Interviewer: A glutamate on one strand of the target faces both an arginine and another glutamate from the antibody Fv. The target is a bacterial type II toxin-antitoxin system toxin of the RelE/ParE family: MSYQIIFDKTIRHQIRCLPAHIKTIAKQQIALLSDNPRPQKSKELTGHPNYYRMWLGANHRLVWHIFDDEKAIEIEYVGPK

The starting Fv is: VH: QVQLQESGPGLVKPSETLSLTCTVSGFSVGSHFGHWVRQAPGKGLEWLGVIFLGSRTYYNTPFTSRLTISVDTSKNQFSLKLSSVTAADTAVYYCAREHYRALDHWGQGTLVTVSS VL: EIVLTQSPDFQSVTPKEKVTITCRASQSVRKALHWYQQKPDQSPKLLIKHASTLQSGIPSRFSGSGSGTDFTLTINSLEAEDAATYYCQQSDDKPWTFGQGTKLEIK

Predicted starting complex, target first:
Amino acid sequence: MSYQIIFDKTIRHQIRCLPAHIKTIAKQQIALLSDNPRPQKSKELTGHPNYYRMWLGANHRLVWHIFDDEKAIEIEYVGPK
Amino acid sequence: QVQLQESGPGLVKPSETLSLTCTVSGFSVGSHFGHWVRQAPGKGLEWLGVIFLGSRTYYNTPFTSRLTISVDTSKNQFSLKLSSVTAADTAVYYCAREHYRALDHWGQGTLVTVSS
Amino acid sequence: EIVLTQSPDFQSVTPKEKVTITCRASQSVRKALHWYQQKPDQSPKLLIKHASTLQSGIPSRFSGSGSGTDFTLTINSLEAEDAATYYCQQSDDKPWTFGQGTKLEIK
Repeated sequence: MSYQIIFDKTIRHQIRCLPAHIKTIAKQQIALLSDNPRPQKSKELTGHPNYYRMWLGANHRLVWHIFDDEKAIEIEYVGPK
Repeated sequence: QVQLQESGPGLVKPSETLSLTCTVSGFSVGSHFGHWVRQAPGKGLEWLGVIFLGSRTYYNTPFTSRLTISVDTSKNQFSLKLSSVTAADTAVYYCAREHYRALDHWGQGTLVTVSS
Repeated sequence: EIVLTQSPDFQSVTPKEKVTITCRASQSVRKALHWYQQKPDQSPKLLIKHASTLQSGIPSRFSGSGSGTDFTLTINSLEAEDAATYYCQQSDDKPWTFGQGTKLEIK
């Protein structure tokens, strides 16, 4: 069953302010998390259980929090490193 | 058992800094976001701010110049400092845990009175 | 900043009756609307999360509905222990905000 992707207005603003090519990558990668919450590109943040990150190009990162019991993913940060 | 407990001085003099600590158990401060909420006597709830991802913060607009929220992962605690207090800062202060965008567990609250 | 307005501010209610409390947001908060109960001299307790999901351990007489700007908390067959102040809270945008509260008393 697919995970629900959740983000607030702060995250929507962050995505809107990304460079165009990074915005395209971010939207694609966020959508893919619904069916694959822990892609091979991802890494769990040290000291933060169930928080994951990935690179978006050379200078940007995506951070999300996985709630397996609720089948939900919260996007926590999209922006520069 | 998820628990949060506020601690700190209950009386603070005007112009000084209010300092509180939230000690948590049953979860790691790194696994959830910590919030501070206050309630003036007989009034409603006022959100103060959040600490997330270990060191990132967001403060409610009236408090951006006076409020500091911090975390000590080795003690499993997060803390609040509110500088330059006045009588308007007299309130019960709560720490709370965010889970899935809701405040699912709250501390018991601690009254802080700002008085000469 | 998103303003939440609750109605009514105060209600005196007979046990066993159905109680409805509303919360209106100044702009859409989608489903990111939560309800808390606060009894005198106690901390708030989460009742309903994400508009309609009952928190674990909360009696089934509590329910929530709505999305966007208009939300409702319902207590079917009020019990005496439900005398409290109820707050809605949104988490769709920072700063997070609470409604002004609705106080329920038992007749």

How do they meet?

Designer: Every structure and binding effect here is a computational prediction, not a measurement. Numbering each chain sequentially, that glutamate is target E74. In CDR-H3, VH R101 forms salt bridges with it and target D8, VH E98 lies close by, and VH H99 and Y100 rest against target F67. CDR-H1 and CDR-H2 cover target Y51, while VL meets target D8 and K9.

Interviewer: What happens to affinity when VH R101L, VL D92S and VL D93Y are introduced?

Designer: Predicted affinity falls sharply, and no reliable binding arrangement emerges. Leucine cannot keep the arginine's salt bridges, and the replaced CDR-L3 aspartates had both contacted target K9. Lost charge pairing is a plausible cause, but the substitutions cannot be separated.

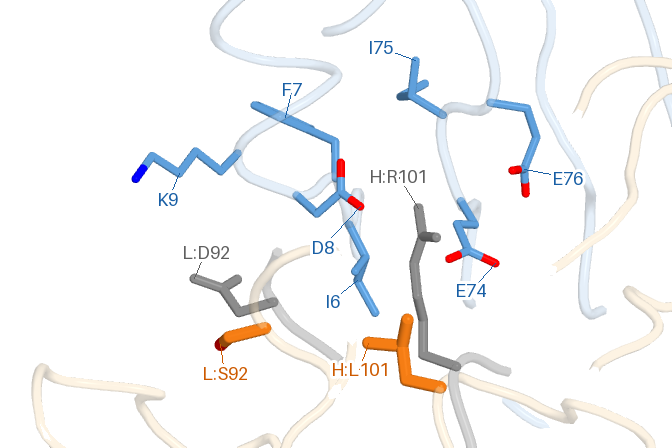
VH R101L and VL D92S near target D8, K9 and E74, with old side chains gray, new ones orange and target residues blue. Dashes in these pictures mark polar contacts in a single prediction; a bond that most other predictions lack is treated as absent in the text.

Interviewer: My colleague thinks the VH R56I variant binds more poorly than the starting design. Is that true?

Designer: No, predicted binding is comparable. This CDR-H2 arginine only grazes target Y77, and isoleucine makes no lasting contact, so little seems at stake, although VH S31 slips off target P49. The starting design stays.

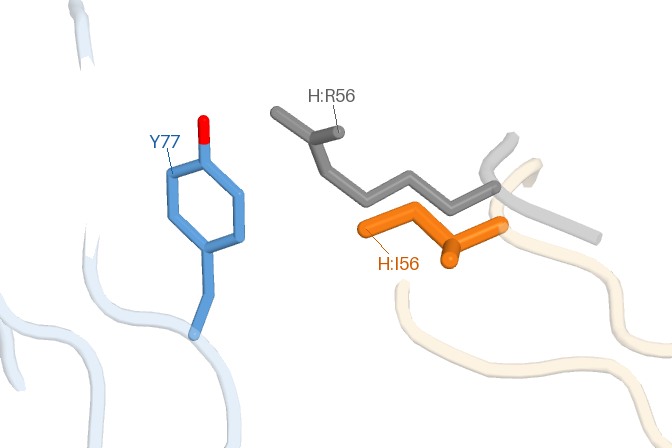
VH R56I beside target Y77.

Interviewer: Would VH L53K, VH R101L and VL D93R leave it binding any differently?

Designer: Yes, far more weakly in the prediction, with no settled position on the target. VH L53 had rested on target Y51, and VH R101 had paired with target D8 and E74. VL D93R also puts a positive charge where the binder met target K9. Any of these could hurt.

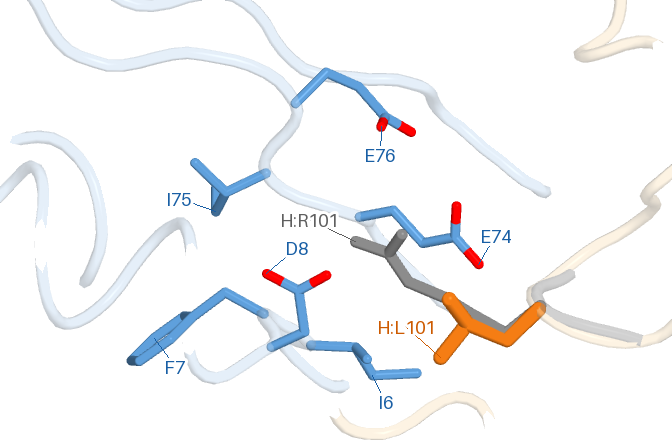
VH R101L overlaid on the earlier design's pose, near target D8, E74 and E76.

Interviewer: Does VH Y100T make this a better binder?

Designer: Yes, a far better one as modelled. The tyrosine spread across target I6, F67, E70 and A72. Threonine keeps the F67 contact and adds a backbone hydrogen bond to target E74. VH S31 now bonds to target H65, VH H99 to target D69, and VH R101 to target E76, though VL R30 loses its bond to target F7. The smaller residue probably lets VH settle closer to the strands. This becomes the best design so far.

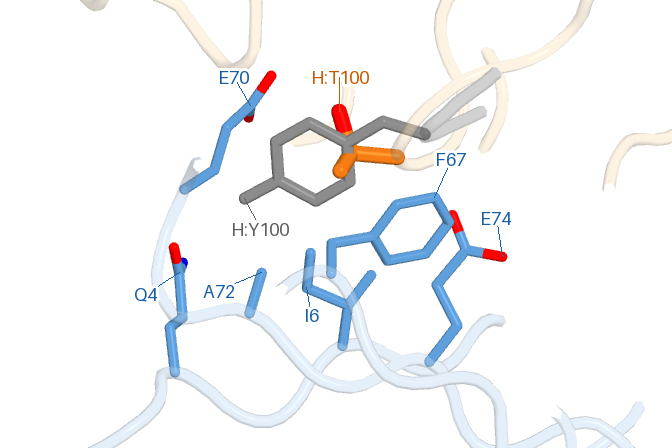
VH Y100T among target I6, F67, E70, A72 and E74.

Interviewer: Is the variant with VH S31F and VL D93Y a poorer binder than that?

Designer: Yes, it is predicted to be much poorer, and its placement is uncertain. The small CDR-H1 serine sat against target P49, where phenylalanine may be too bulky. Tyrosine also removes the salt bridge VL D93 now makes with target K9. Neither effect is isolated.

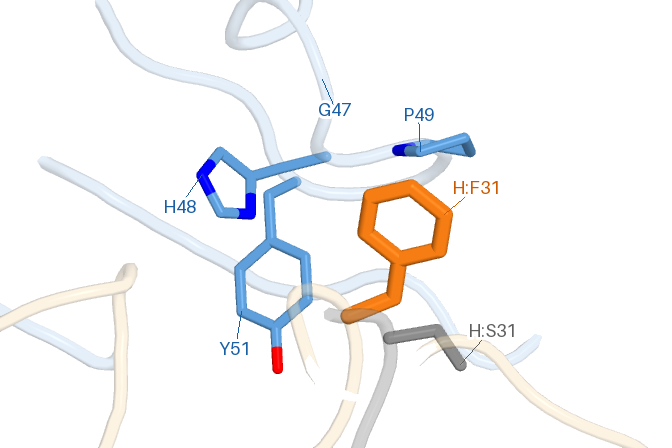
VH S31F beside target H48, P49 and Y51.

Interviewer: After VH H32I, VH H99F and VL K94R, does binding go down?

Designer: Yes, computed binding drops steeply. VH F99 lies against target F67 and E70 but cannot make histidine's hydrogen bonds to target D69 and E70. VL R94, though still positive, loses the salt bridge to target D8. VH position 32 contributes little contact either way, but neighbouring VH S31 lets go of target P49 and H65. The polar losses may add up.

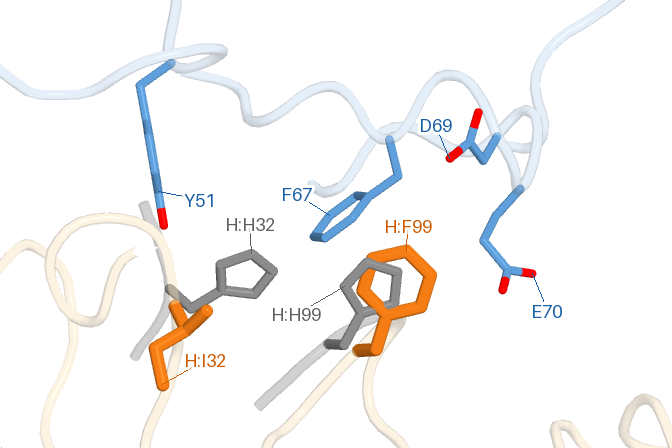
VH H99F and H32I with target Y51, F67, D69 and E70.

Interviewer: What happens to affinity with VH S31K, VH L53K and VL D92F?

Designer: It is expected to fall a long way, and no dependable complex forms. Long, charged lysines replace residues that fitted against target H48, P49 and Y51. Phenylalanine, meanwhile, cannot reproduce the salt bridge from VL D92 to target R12. Either region could be responsible.

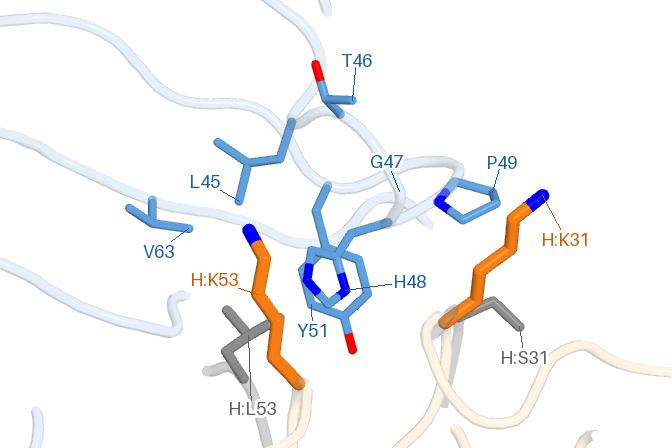
VH L53K and S31K superimposed on the earlier design's pose, near target H48, P49 and Y51.

Interviewer: My colleague expects weaker binding from VH F33Y, VH R101Y and VL D92R. Do you agree?

Designer: Yes, the prediction is much weaker binding, without a clear docking position. Target E74 and E76 lose their arginine partner, and VL position 92 turns positive beside target R12. Both look unfavorable, while the added hydroxyl at VH position 33, which touched target Y51 and E76, cannot be judged separately.

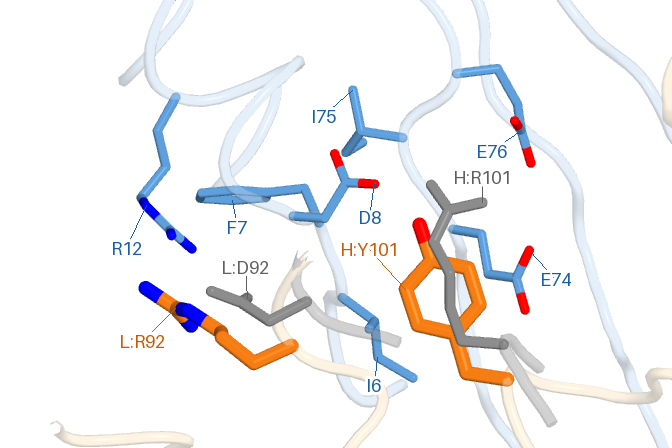
VH R101Y and VL D92R with target D8, R12, E74 and E76.

Interviewer: Would VH T100V with VH R101G bind any differently from the best design so far?

Designer: Yes, far more weakly as computed, with the arrangement unresolved. Valine resembles threonine in shape but lacks its hydroxyl. Glycine removes the charge facing target E74 and E76 and may loosen the loop. That is the larger chemical change, though neither appears alone.

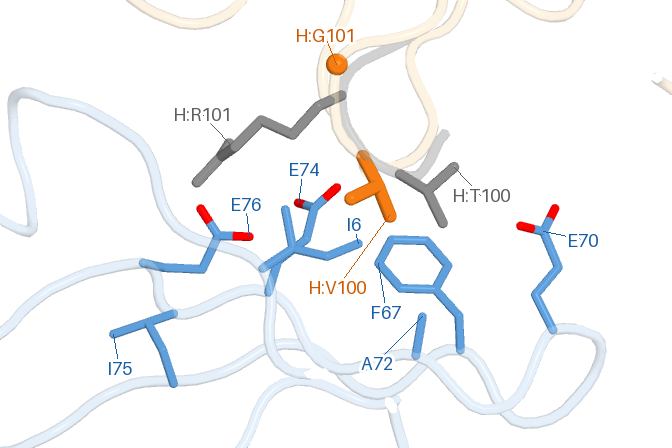
VH R101G and T100V laid onto the earlier design's pose, near target F67, E74 and E76.

Interviewer: Does VH T100R make it a better binder?

Designer: No, it is predicted to be about the same. Arginine keeps the contact with target F67 and adds salt bridges to target E70 and E74. However, the hydrogen bonds from VH S31 to target H65 and VH H99 to target D69 disappear. Gains and losses apparently cancel, and threonine stays.

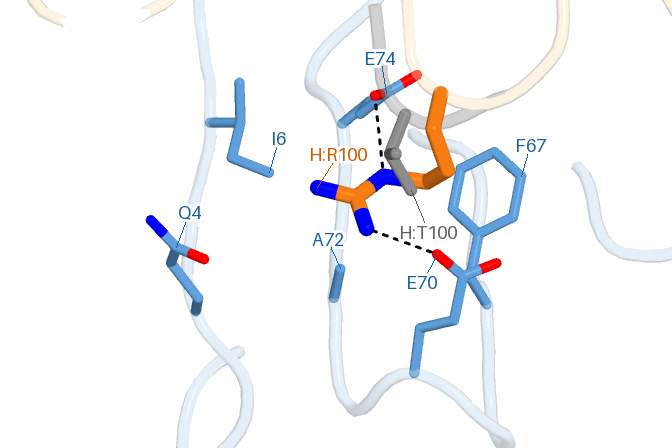
VH T100R among target F67, E70 and E74.

Interviewer: Is the variant with VH L53F, VL R30Y and VL D92K a poorer binder?

Designer: Yes, much poorer in the prediction, which cannot place it reliably. Aromatic rings replace side chains that touched target H48, Y51 and R12. Lysine at VL position 92 could turn attraction to target R12 into repulsion, but its share is unknown.

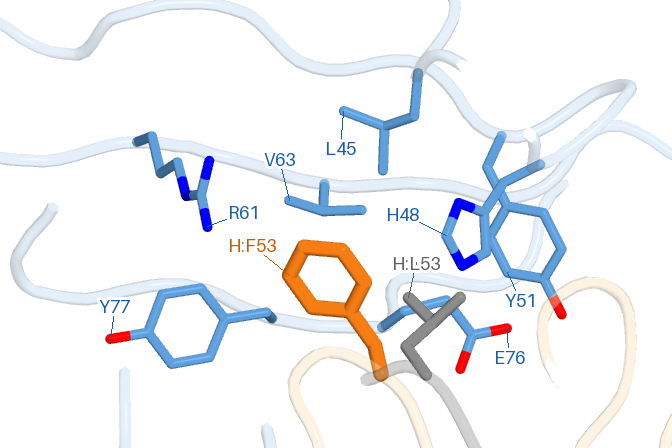
VH L53F near target L45, H48, Y51 and V63.

Interviewer: After VL R30S alone, does binding go down?

Designer: No, modelled binding stays level. This CDR-L1 arginine leans on target R12 despite their like charges. Serine gives up the contact and the repulsion together, perhaps an even trade. It is not carried forward.

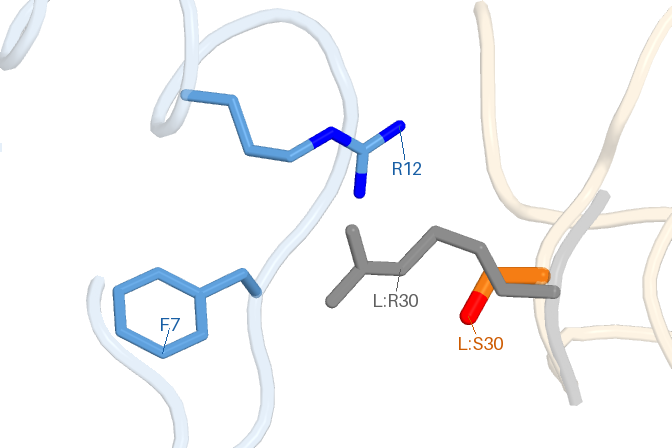
VL R30S beside target F7 and R12.

Interviewer: What happens to affinity when VL K49Y is introduced?

Designer: Predicted affinity falls sharply. This framework lysine forms a salt bridge with target E70, which tyrosine hardly reaches. VH H99 gains contact with E70 but loses its hydrogen bond to target D69. As a lone substitution, it suggests that a charge pair outside the CDRs matters greatly.

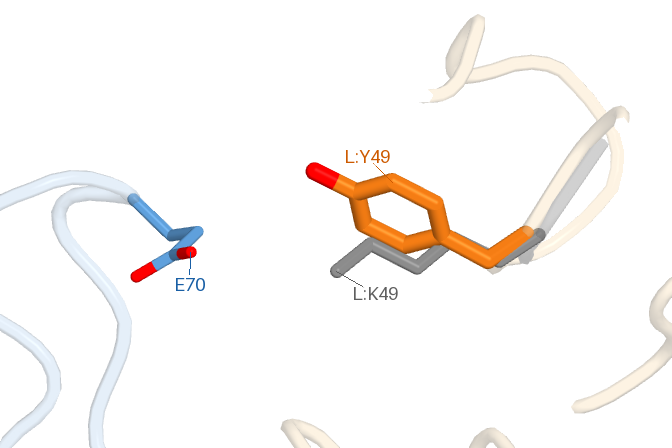
VL K49Y beside target E70.

Interviewer: My colleague suspects that VH E98R with VH R101M binds more poorly. Is that so?

Designer: No, it is predicted to bind more strongly. VH E98 held a negative charge near target E74, whereas arginine there forms salt bridges with target E74 and E76. VH M101 keeps the backbone hydrogen bond to E74 and lies against target I6, D8 and E74. Position 98 seems to take over the charge pairing, freeing position 101 for packing. The pair joins the best design so far.

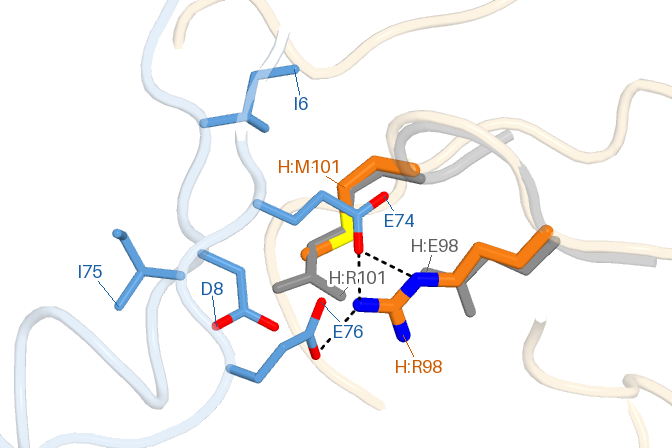
VH R101M and E98R with target I6, D8, E74 and E76.

Interviewer: Would VH F33K, R98E and H99K together leave it binding any differently?

Designer: Yes, more strongly as modelled. VH position 98 reverts to glutamate, again close to target E74, but VH K33 supplies the salt bridges to target E74 and E76 in place of phenylalanine's packing. VH K99 turns histidine's hydrogen bonds with target D69 and E70 into salt bridges while still touching target F67. VH T100 and M101 lose their backbone bonds to E74. Pairing both acidic patches may outweigh that loss, and the substitutions go forward together.

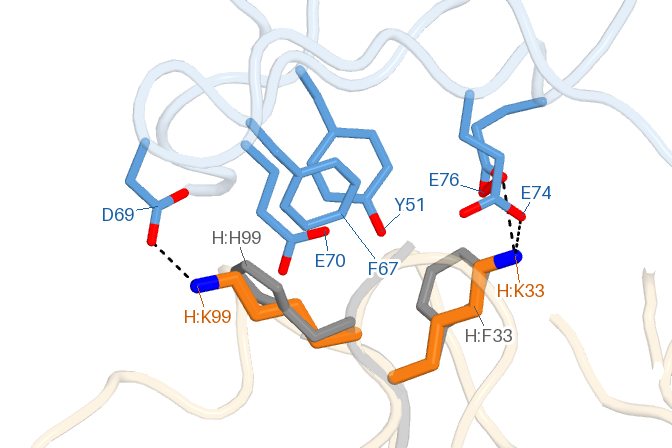
VH H99K and F33K with target F67, D69, E70, E74 and E76.

Interviewer: Do VH L53Y, G54L and T100M make it a better binder?

Designer: No, computed binding is essentially unchanged. VH Y53 extends its contacts to target L45 and V63, and VH L54 gains a backbone hydrogen bond to target H48. VH M100 reaches target A72 but lacks threonine's hydrogen bond to target E70. The contacts do not clearly explain why broader packing brings nothing, and none of these is kept.

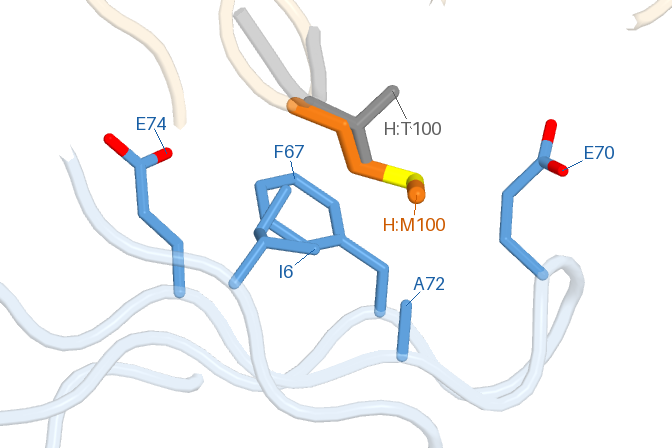
VH T100M among target I6, F67, E70 and A72.

Interviewer: Is the VL D93P variant a poorer binder than the best design so far?

Designer: No, an equivalent one in the prediction. Proline still touches target K9 without the salt bridge, while VL D92 rearranges its hydrogen bond to the K9 backbone and meets target D8. That salt bridge therefore looks dispensable, though the aspartate stays.

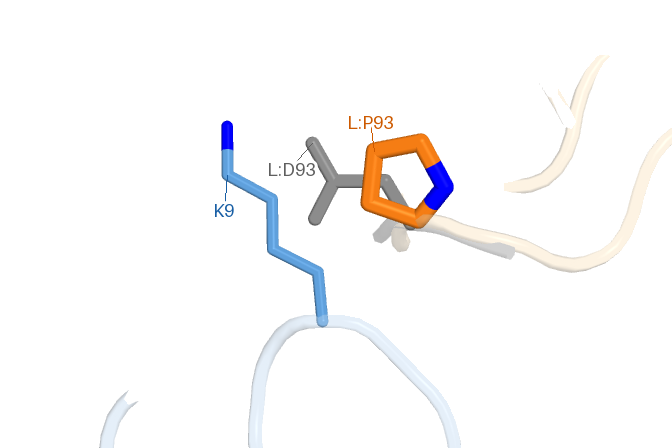
VL D93P beside target K9.

Interviewer: After VL R30Y and VL Q55E, does binding go down?

Designer: No, it is expected to stay level. Tyrosine rests on target R12 without the like charge, and VL position 55, in CDR-L2, has no stable contact before or after. New contacts from VH M101 to target E74 and VL H50 to target I6 bring no evident benefit. Neither substitution is kept.

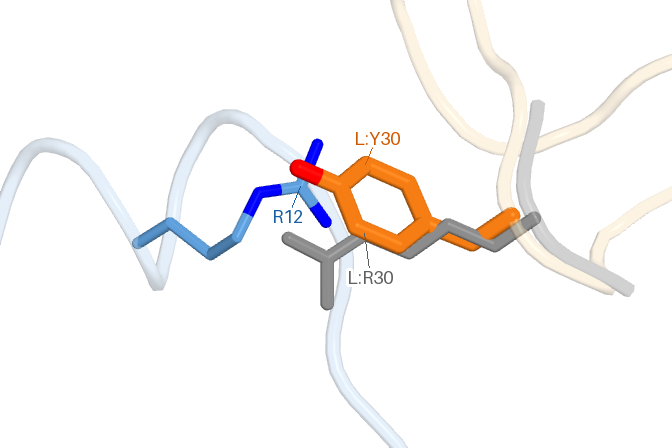
VL R30Y beside target R12.

Interviewer: Which design comes out best overall?

Designer: The one carrying VH F33K, H99K, Y100T and R101M, with VL unchanged. It is predicted to bind far better than the start, and its interface is modelled with confidence: VH: QVQLQESGPGLVKPSETLSLTCTVSGFSVGSHKGHWVRQAPGKGLEWLGVIFLGSRTYYNTPFTSRLTISVDTSKNQFSLKLSSVTAADTAVYYCAREKTMALDHWGQGTLVTVSS VL: EIVLTQSPDFQSVTPKEKVTITCRASQSVRKALHWYQQKPDQSPKLLIKHASTLQSGIPSRFSGSGSGTDFTLTINSLEAEDAATYYCQQSDDKPWTFGQGTKLEIK

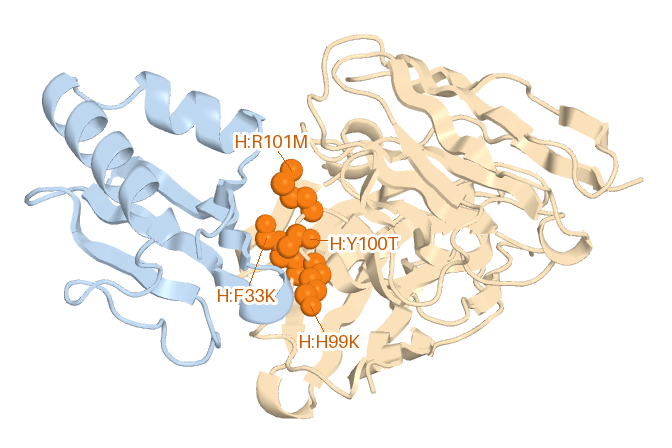
The whole final complex, with the target pale blue, the binder pale orange and side chains that differ from the start as orange spheres.

Interviewer: What does this target want from a binder?

Designer: The predictions favor positive charges placed against its acidic patches. Target E74 and E76 take a lysine or arginine, which can come from VH position 33, 98 or 101. Target D69 and E70, in a short helix, pair with VH K99, and VL K49 also holds E70. Between those patches, target I6 and F67 suit threonine at VH position 100 much better than tyrosine. Arginine and methionine are accommodated there too, so size alone is not the rule. Methionine fits VH position 101 when another residue supplies the charge.

Around that centre, the predictions favor keeping a small VH S31 by target P49, a hydrophobic side chain at VH position 53 on target Y51, an acidic VL D92 by target R12 and VL K94 by target D8, although that evidence comes from combined substitutions. VH position 56 and VL positions 30 and 93 allow some variation. The changes they disfavor are tyrosine at VH position 100 or VL position 49, and removing the positive partner of target E74 and E76 without providing another.